User: How can a small helical protein grip a surface that mixes greasy aromatic side chains with arginines and exposed glycine backbone? The target is a bacterial polymer biosynthesis protein of the WecB/TagA/CpsF family, from Pseudomonadota, or possibly one domain of it.

Target sequence: MEIHEIESTTARHSRSQTSSIWVALETVEIGGHRIVRASRQQLTDAMLTDCKAAKSTMQGNRARLVFDANGHGIALASSDKNYKECIESADIIHADGGFIVTLSRFICKKRILERSATTDLFHDFAKACEENGLSFYLLGGTEDVNRLCSETLARMYPSLRIVGRRNGYFSEEEEPQVVDDINSTSPDVLWIGLGKPKEQAFALRWRNSLNARWAVTCGGCYNYITGHYPRAPKWMQRMNIEWLHRAASNPKHLLWRYLTTSPYALWIIAYYAVRKNRT

Starting minibinder, 66 residues: MLKLFLKVFKKLGMNEDDLKEFLTELYESFEEFYENVKVDEDDFEELFYDFFDDFFEEMVEKHLNK

Co-folded model of the target and the binder:
């Protein structure tokens, strides 16, 4: 009984050399994305288990493609076939945007209970990797923001192994050298902060050549980590409605231009225009 | 995408005045919050979507608590 049970467990563990925890994560489909229902802790545990298994088994595993789902991604999935191919190829898609979690309440039989915002996961993974001797590589952002993010992480997580970093300003012709640089450090977690959809395309293009265990897209995450861009939950408590008076007089601003040119913003404006025509 | 948004609005019972308020608050909140932030042009679209994701979630919770 004991020997038979041990052999069965060992065989299952050997066949599950890629850390079966992330394979077993339940998903729901929202806006063309198969999004895991996993909590931040469950995603962290899946990363740790998979990275540790890779160290013990060694060979030949391609990077896990871990993408974020948000309102931007939904807009892209409806209009960009290359982006849609990327998300269909992903190993894990997590619920980055609050819009995703909210939609799941209304359109899914089993909703997503916990938002897994990429900036929160970045800290969760940093702490877990610090505690377990796993490493980061930081790709993306401007040189100043990338460097400051690395320095900020070193202060917050003094034992975290940041094995390399590279700003995100390079041509497609330079990508082989960027990949070579990443591979020379053999990171456990590669963060790809190139912005949607470029970061997903990069990850998919190089998935079989990257010598990283988890390739995680993170957009502008370094800006949030460094405090360059603040998160905005507190602004909701201090809102006022004087905007209507200002907009009625002369609404020419980057936000207005953005609202009129972005697919997501255009969708909101189209909805408003439809409602206006009813009155 | 539009159909998903319309489904949420309909299930929340929101009318045209609620939509106007939403757009007004979105514009003012975005302008006010990022007034002094230097935004890299390559990051602007993502910054707006990150802002919108947070704003939309809070607006839905605010409306449900009416």
């Amino acid at each position: 009984m004991e020997i038979h049970e041990i052999e069965s467990t060992t065989a299952r563990h050997s066949r599950s050399q890629t850390s079966s925890i992330w394979v077993a994560l339940e998903t729901v489909e929202i806006g063309g994305h198969r999004i895991v229902r996993a909590s931040r802790q469950q995603l962290t545990d899946a990363m740790l288990t998979d990275c540790k298994a890779a160290k013990s088994t060694m060979q030949g595993n391609r990077a896990r493609l871990v993408f974020d789902a948000n309102g931007h991604g939904i807009a892209l999935a409806s209009s960009d076939k290359n982006y849609k191919e990327c998300i269909e190829s992903a190993d894990i898609i997590h619920a980055d945007g609050g819009f995703i979690v909210t939609l799941s309440r209304f359109i899914c039989k089993k909703r997503i209970l916990e938002r897994s915002a990429t900036t929160d996961l970045f800290h969760d993974f940093a702490k877990a990797c610090e505690e377990n001797g796993l490493s980061f590589y930081l790709l993306g952002g401007t040189e100043d923001v990338n460097r400051l993010c690395s320095e900020t992480l070193a202060r917050m997580y003094p034992s975290l192994r940041i094995v390399g970093r590279r700003n995100g300003y390079f041509s497609e012709e330079e990508e082989p050298q960027v990949v070579d640089d990443i591979n020379s450090t053999s990171p456990d977690v590669l963060w790809i902060g190139l912005g949607k959809p470029k970061e997903q395309a990069f990850a998919l293009r190089w998935r079989n050549s990257l010598n990283a265990r988890w390739a995680v897209t993170c957009g502008g995450c370094y800006n949030y980590i460094t405090g360059h861009y603040p998160r905005a939950p507190k602004w909701m408590q201090r809102m006022n409605i004087e905007w209507l008076h200002r907009a009625a007089s002369n609404p020419k601003h980057l936000l207005w231009r953005y609202l009129t040119t972005s697919p997501y913003a255009l969708w909101i404006i189209a909805y408003y225009a439809v409602r206006k025509n009813r009155t | 995408m539009l159909k998903l948004f319309l489904k949420v609005f309909k299930k929340l019972g929101m009318n045209e005045d609620d939509l106007k308020e939403f757009l007004t608050e979105l514009y003012e909140s975005f302008e006010e919050f990022y007034e002094n932030v230097k935004v890299d042009e390559d990051d602007f679209e993502e910054l707006f979507y990150d802002f919108f994701d947070d704003f939309f979630e809070e607006m839905v919770e605010k409306h449900l608590n009416k």

Advisor: It has to cover the greasy patches while giving partners to the polar groups it buries. All structures and outcomes here are computed rather than measured, with each effect coming from a comparison of predicted interfaces.

User: The starting design is the current lead. Its Phe9, in helix 1, rests against the target's Tyr271. What does phenylalanine 9 to leucine do?

Advisor: The candidate ranks worse and has no reliable placement on the target. Leucine may be too small to replace the ring, but there are no trustworthy contacts to confirm that.

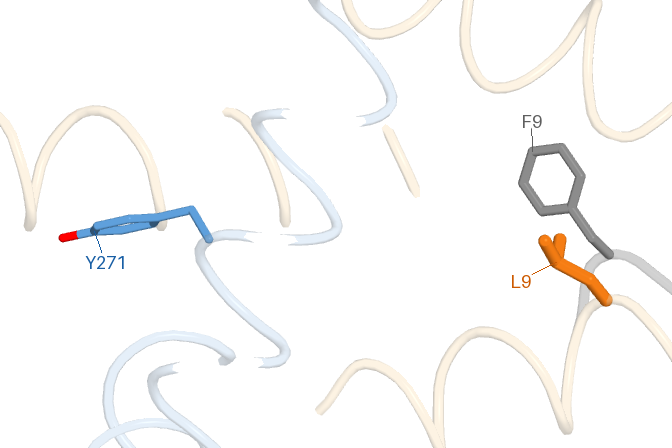
Phenylalanine 9 to leucine near Tyr271, with the old side chain gray, the new one orange and target residues blue. Throughout, dashed lines are the polar contacts of just the one model drawn; some don't hold up in repeat predictions, and the text doesn't count them.

User: In helix 2, Leu23 touches the target's Tyr272 and Glu25 its Met239. What about leucine 23 to histidine with glutamate 25 to phenylalanine?

Advisor: Computed binding stays about level, so the lead stands. The binder repositions, with His23 against the target's Ile269 and Tyr272, and Phe25 against its Trp243. Helix 2 loses other contacts with target Trp243 and Leu255, which may cancel the gains.

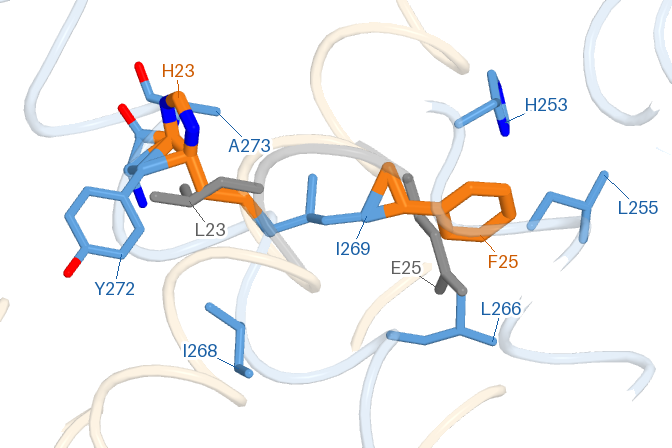
Leucine 23 to histidine and glutamate 25 to phenylalanine near target Ile269 and Tyr272, with the old binder overlaid on the new pose.

User: The binder's Leu4 touches the target's Leu103. Its Tyr49, in helix 3, meets target Gly71, His72 and Tyr264, hydrogen bonding to Tyr264's backbone. How do leucine 4 to arginine and tyrosine 49 to phenylalanine fare?

Advisor: The pair is predicted to weaken binding, and the docking becomes uncertain. A charge beside a greasy patch could be costly, as could the missing hydroxyl; this candidate cannot separate them.

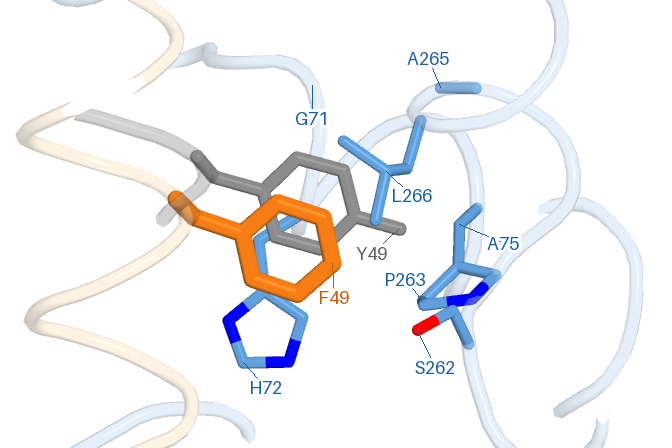
Tyrosine 49 to phenylalanine near target Gly71, His72 and Ala75.

User: Glu45, in helix 3, lies against the target's His72 and hydrogen bonds to it. What of glutamate 45 to asparagine?

Advisor: It ranks worse, with no dependable bound arrangement. Asparagine is shorter and uncharged, so it may fail to hold the histidine.

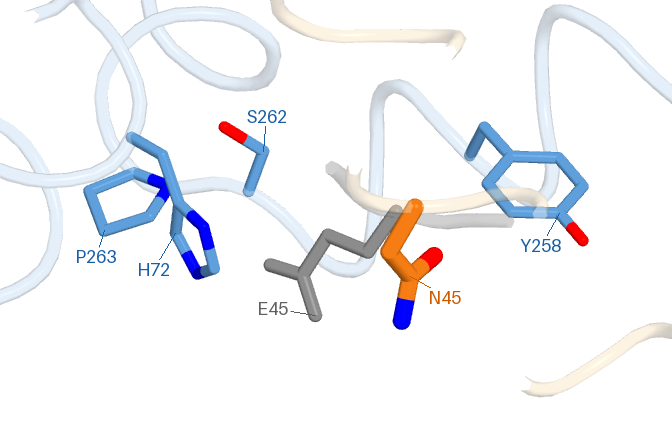
Glutamate 45 to asparagine near target His72.

User: Further along helix 3, Leu47 contacts the target's Tyr224 and Tyr229, and Phe51 its Ala232 and Trp235. What follows from leucine 47 to phenylalanine plus phenylalanine 51 to leucine?

Advisor: Computed binding goes down, and the binder's location is unresolved. Both positions stay hydrophobic, so shape probably matters, though either mutation could be responsible.

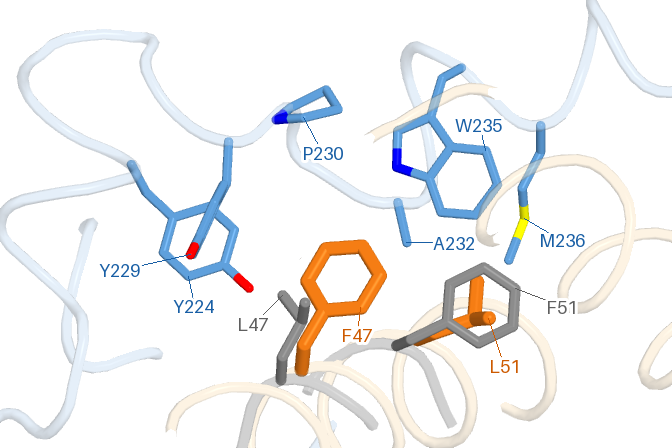
Leucine 47 to phenylalanine and phenylalanine 51 to leucine near target Tyr224, Tyr229 and Trp235.

User: Leu4 still touches the target's Leu103, and Tyr49 its Gly71, His72 and Tyr264. What about leucine 4 to tyrosine with tyrosine 49 to phenylalanine?

Advisor: This candidate ranks better and becomes the current lead. The binder resettles, with Tyr4 spanning the target's Gly31, Ile74, Leu103 and Ile107 and hydrogen bonding to Gly31's backbone. Phe49 meets target Gly71, His72, Ala75 and Trp267.

The arginine candidate also has Phe49, so the predictions prefer tyrosine to arginine at position 4, plausibly because its ring covers the greasy patch. Phe49's own contribution is unknown.

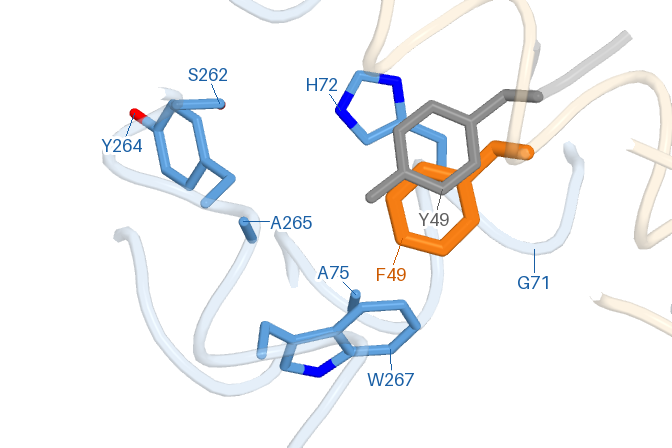
Tyrosine 49 to phenylalanine near target Gly71, His72, Ala75 and Trp267.

User: In this lead, the binder's Glu25 has no consistent partner on the target. What does glutamate 25 to asparagine do?

Advisor: It is predicted to boost binding and is carried forward. Asn25 only grazes the target's Trp243, which hardly explains the gain. The effect may be indirect: the binder moves, its Asp42 hydrogen bonds to target Tyr169, and its Leu2 and Asp54 reach target Pro263 and Ala232, respectively.

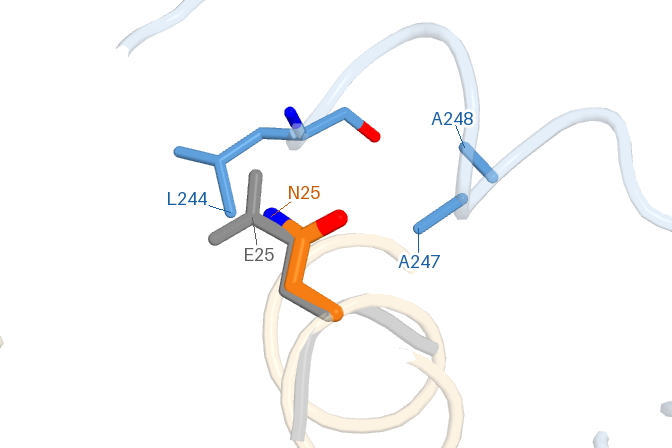
Glutamate 25 to asparagine near target Leu244, Ala247 and Ala248, with the old binder overlaid on the new pose.

User: The binder's Met1 nestles among the target's Gly71, Ile74, Ala75 and Phe99. And methionine 1 to isoleucine?

Advisor: Computed binding goes down, so methionine stays. Ile1 misses Ala75, as does the binder's Phe49, and the bond from Asp42 to target Tyr169 disappears. A long, flexible side chain probably fits here better than a branched one.

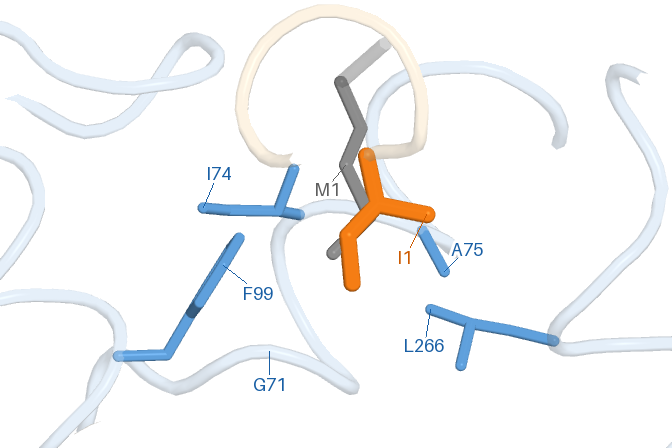
Methionine 1 to isoleucine near target Gly71, Ile74, Ala75 and Phe99.

User: Lys38, in a binder loop, brushes the target's Tyr229, while Phe44 in helix 3 touches its Val274. How do lysine 38 to aspartate and phenylalanine 44 to valine compare with the lead?

Advisor: Together they are predicted to strengthen binding, and both join the current lead. In an adjusted pose, Asp38's backbone hydrogen bonds to the target's His228, the binder's Phe33 reaches target Tyr229, and Val44 has no lasting contact. The loop may sit better, but neither mutation can take the credit alone.

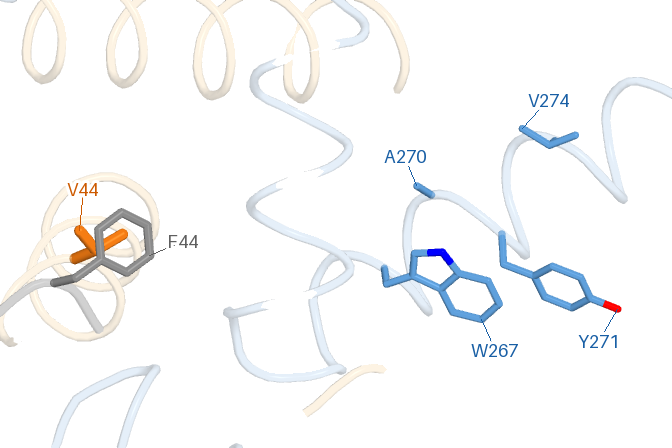
Phenylalanine 44 to valine near target Trp267, Tyr271 and Val274.

User: The binder's Glu28 leans on the target's Trp243, and its Glu58 skims Met236. What about glutamate 28 to lysine with glutamate 58 to aspartate?

Advisor: The ranking is essentially unchanged, and neither is kept. Lys28 still lies against Trp243, while Asp58 just reaches target Gln237. The contact at position 28 survives charge reversal, suggesting that it relies on the side chain's hydrocarbon stem.

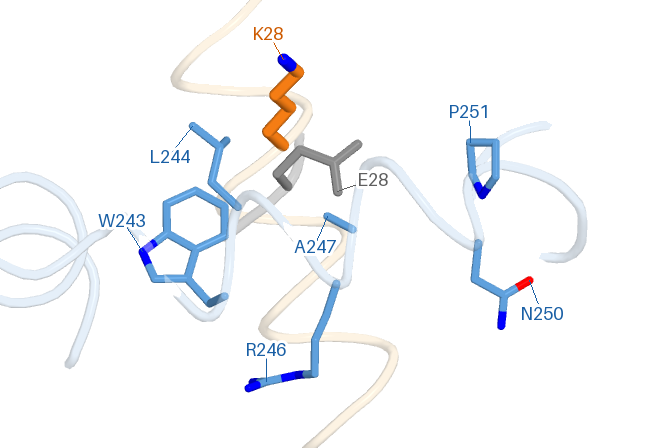
Glutamate 28 to lysine near target Trp243 and Arg246.

User: In helix 2, Phe33 sits against the target's Tyr229 and Pro230, and Asn36 has no regular partner. What comes of phenylalanine 33 to tyrosine and asparagine 36 to lysine?

Advisor: They are predicted to diminish binding and are dropped. Tyr33 hydrogen bonds to Pro230's backbone and meets target Trp235 but leaves Tyr229; Lys36 grazes Trp235. The binder also slides, losing its bonds to target His228 and Tyr169, which may outweigh the new one.

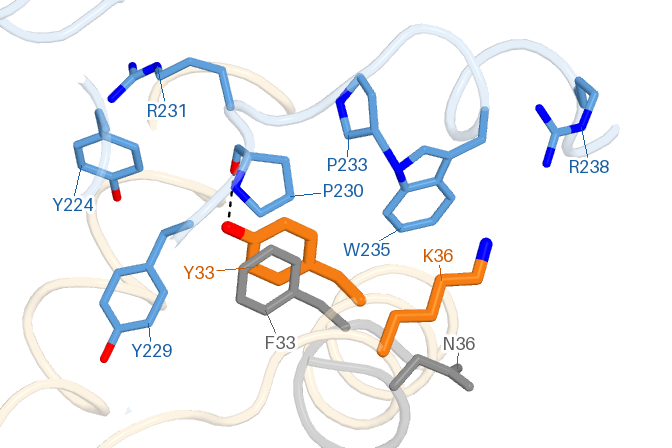
Phenylalanine 33 to tyrosine and asparagine 36 to lysine near target Tyr229, Pro230 and Trp235.

User: The binder's Leu23 now touches the target's Ala270. What does leucine 23 to phenylalanine do?

Advisor: Computed binding holds roughly steady, and the lead is retained. Phe23 meets target Trp267 instead, apparently trading one hydrophobic contact for a comparable one.

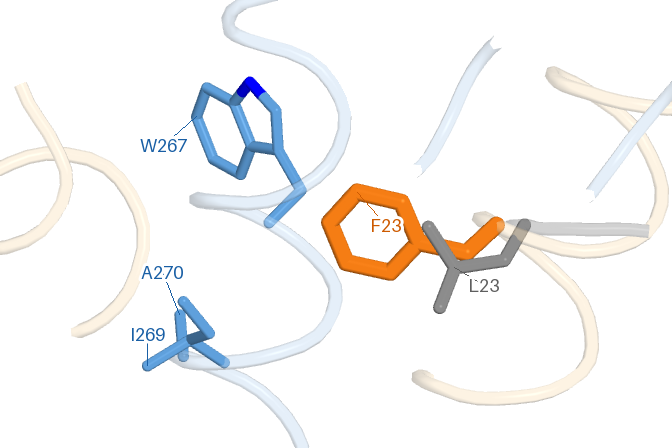
Leucine 23 to phenylalanine near target Trp267, Ile269 and Ala270.

User: The binder's Phe5 makes glancing contact with the target's Phe99, and its Tyr27 lies on Leu255. How about phenylalanine 5 to tryptophan with tyrosine 27 to histidine?

Advisor: The candidate ranks far worse and is set aside. Trp5 presses against Phe99, His27 moves to target Tyr264, and the displaced binder loses contacts with target Ile107 and His228. Extra bulk at position 5 or poorer hydrophobic cover at 27 could each be responsible.

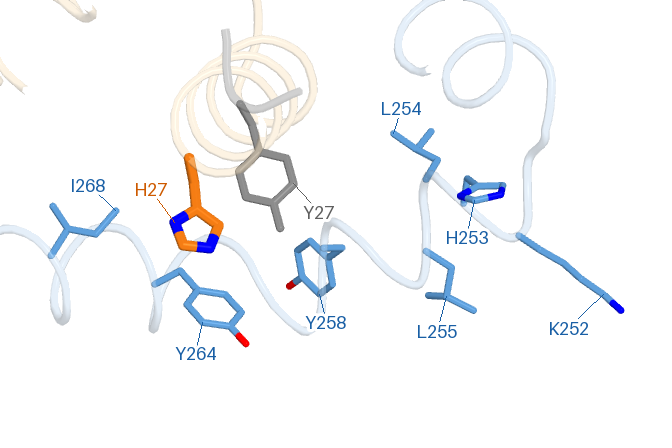
Tyrosine 27 to histidine near target Leu255, Tyr258 and Tyr264.

User: Lys11, in helix 1, lies along the target's Phe106 and hydrogen bonds to its backbone. And lysine 11 to leucine?

Advisor: It ranks about the same, so lysine remains. The binder moves, and Leu11 keeps the Phe106 contact without the hydrogen bond. Covering the ring may be what matters most here.

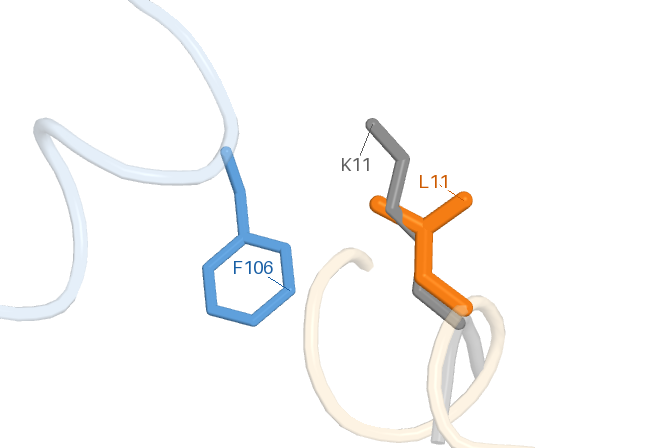
Lysine 11 to leucine beside target Phe106.

User: In helix 3, Asp53 hydrogen bonds to the backbone of the target's Gly71 and Phe99, and Phe55 touches its Trp235 and Met236. What about aspartate 53 to proline with phenylalanine 55 to leucine?

Advisor: Computed binding goes down sharply, and no credible docking emerges. Proline cannot make those bonds and tends to disrupt helices, making it the likelier cause, although the smaller Leu55 may contribute.

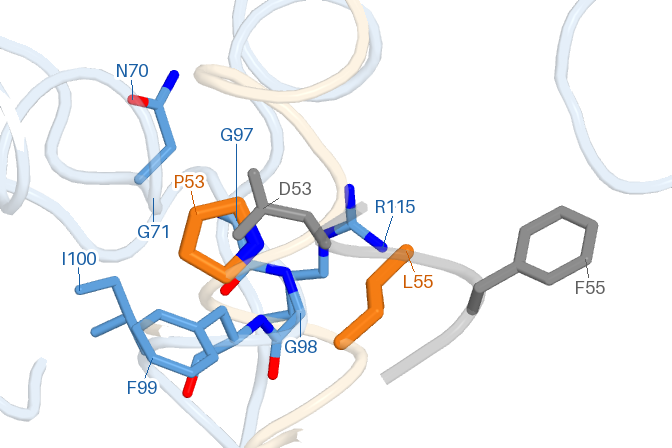
Aspartate 53 to proline and phenylalanine 55 to leucine, overlaid on the earlier pose near target Gly71, Gly97, Gly98 and Phe99.

User: The lead's Phe5 still skims the target's Phe99, and its Leu23 touches Ala270. What do phenylalanine 5 to isoleucine and leucine 23 to phenylalanine do?

Advisor: This candidate ranks better and takes the lead. Ile5 settles against Phe99, while Phe23 has no persistent target contact. The binder's Leu47, Phe51 and Asp53 gain contacts with target Tyr224, Ala232 and Asn70, respectively, though Asp38's bond to His228 is lost. Since Phe23 alone makes little difference, Ile5 probably drives the gain, perhaps because a compact side chain fits beside Phe99.

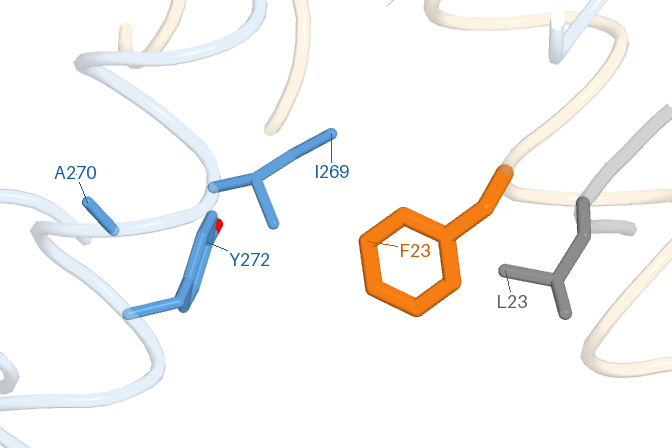
Leucine 23 to phenylalanine near target Ile269, Ala270 and Tyr272.

User: Which design is best overall?

Advisor: That last candidate, which carries Tyr4, Ile5, Phe23, Asn25, Asp38, Val44 and Phe49. It ranks far better than the start, and its interface is confidently predicted.

Final sequence: MLKYILKVFKKLGMNEDDLKEFFTNLYESFEEFYENVDVDEDDVEELFFDFFDDFFEEMVEKHLNK

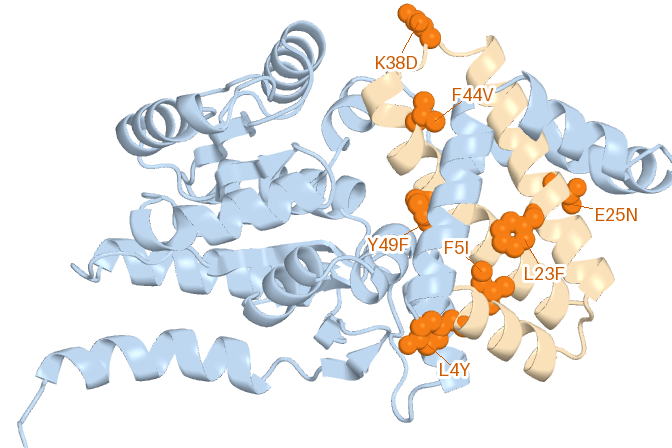
The final complex, with the target pale blue, the binder pale orange and side chains that differ from the start as orange spheres.

User: So what does this target want from a binder?

Advisor: The predictions favor a hydrophobic face at the start of the binder: flexible Met1 and compact Ile5 beside the target's Phe99, Tyr4 across its Ile74, Leu103 and Ile107, and greasy cover for its Phe106. The binder's Phe33, Leu47 and Phe51 cover the target's patch around Tyr224, Tyr229 and Trp235, while Phe49 sits by Gly71 and His72.

Helix 3 supplies acidic anchors: Glu45 for the target's His72, Asp53 for the backbone of its Gly71, Gly98 and Phe99, Asp54 and Glu57 for its Arg115, and Glu61 for its Arg105. Those arginine pairings are modelled but untested by mutation.

The predictions disfavor isoleucine at binder position 1, arginine at 4 and asparagine at 45. Tryptophan at 5, proline at 53 and exchanging the residues at 47 and 51 also look risky, though each appears only as part of a pair of mutations.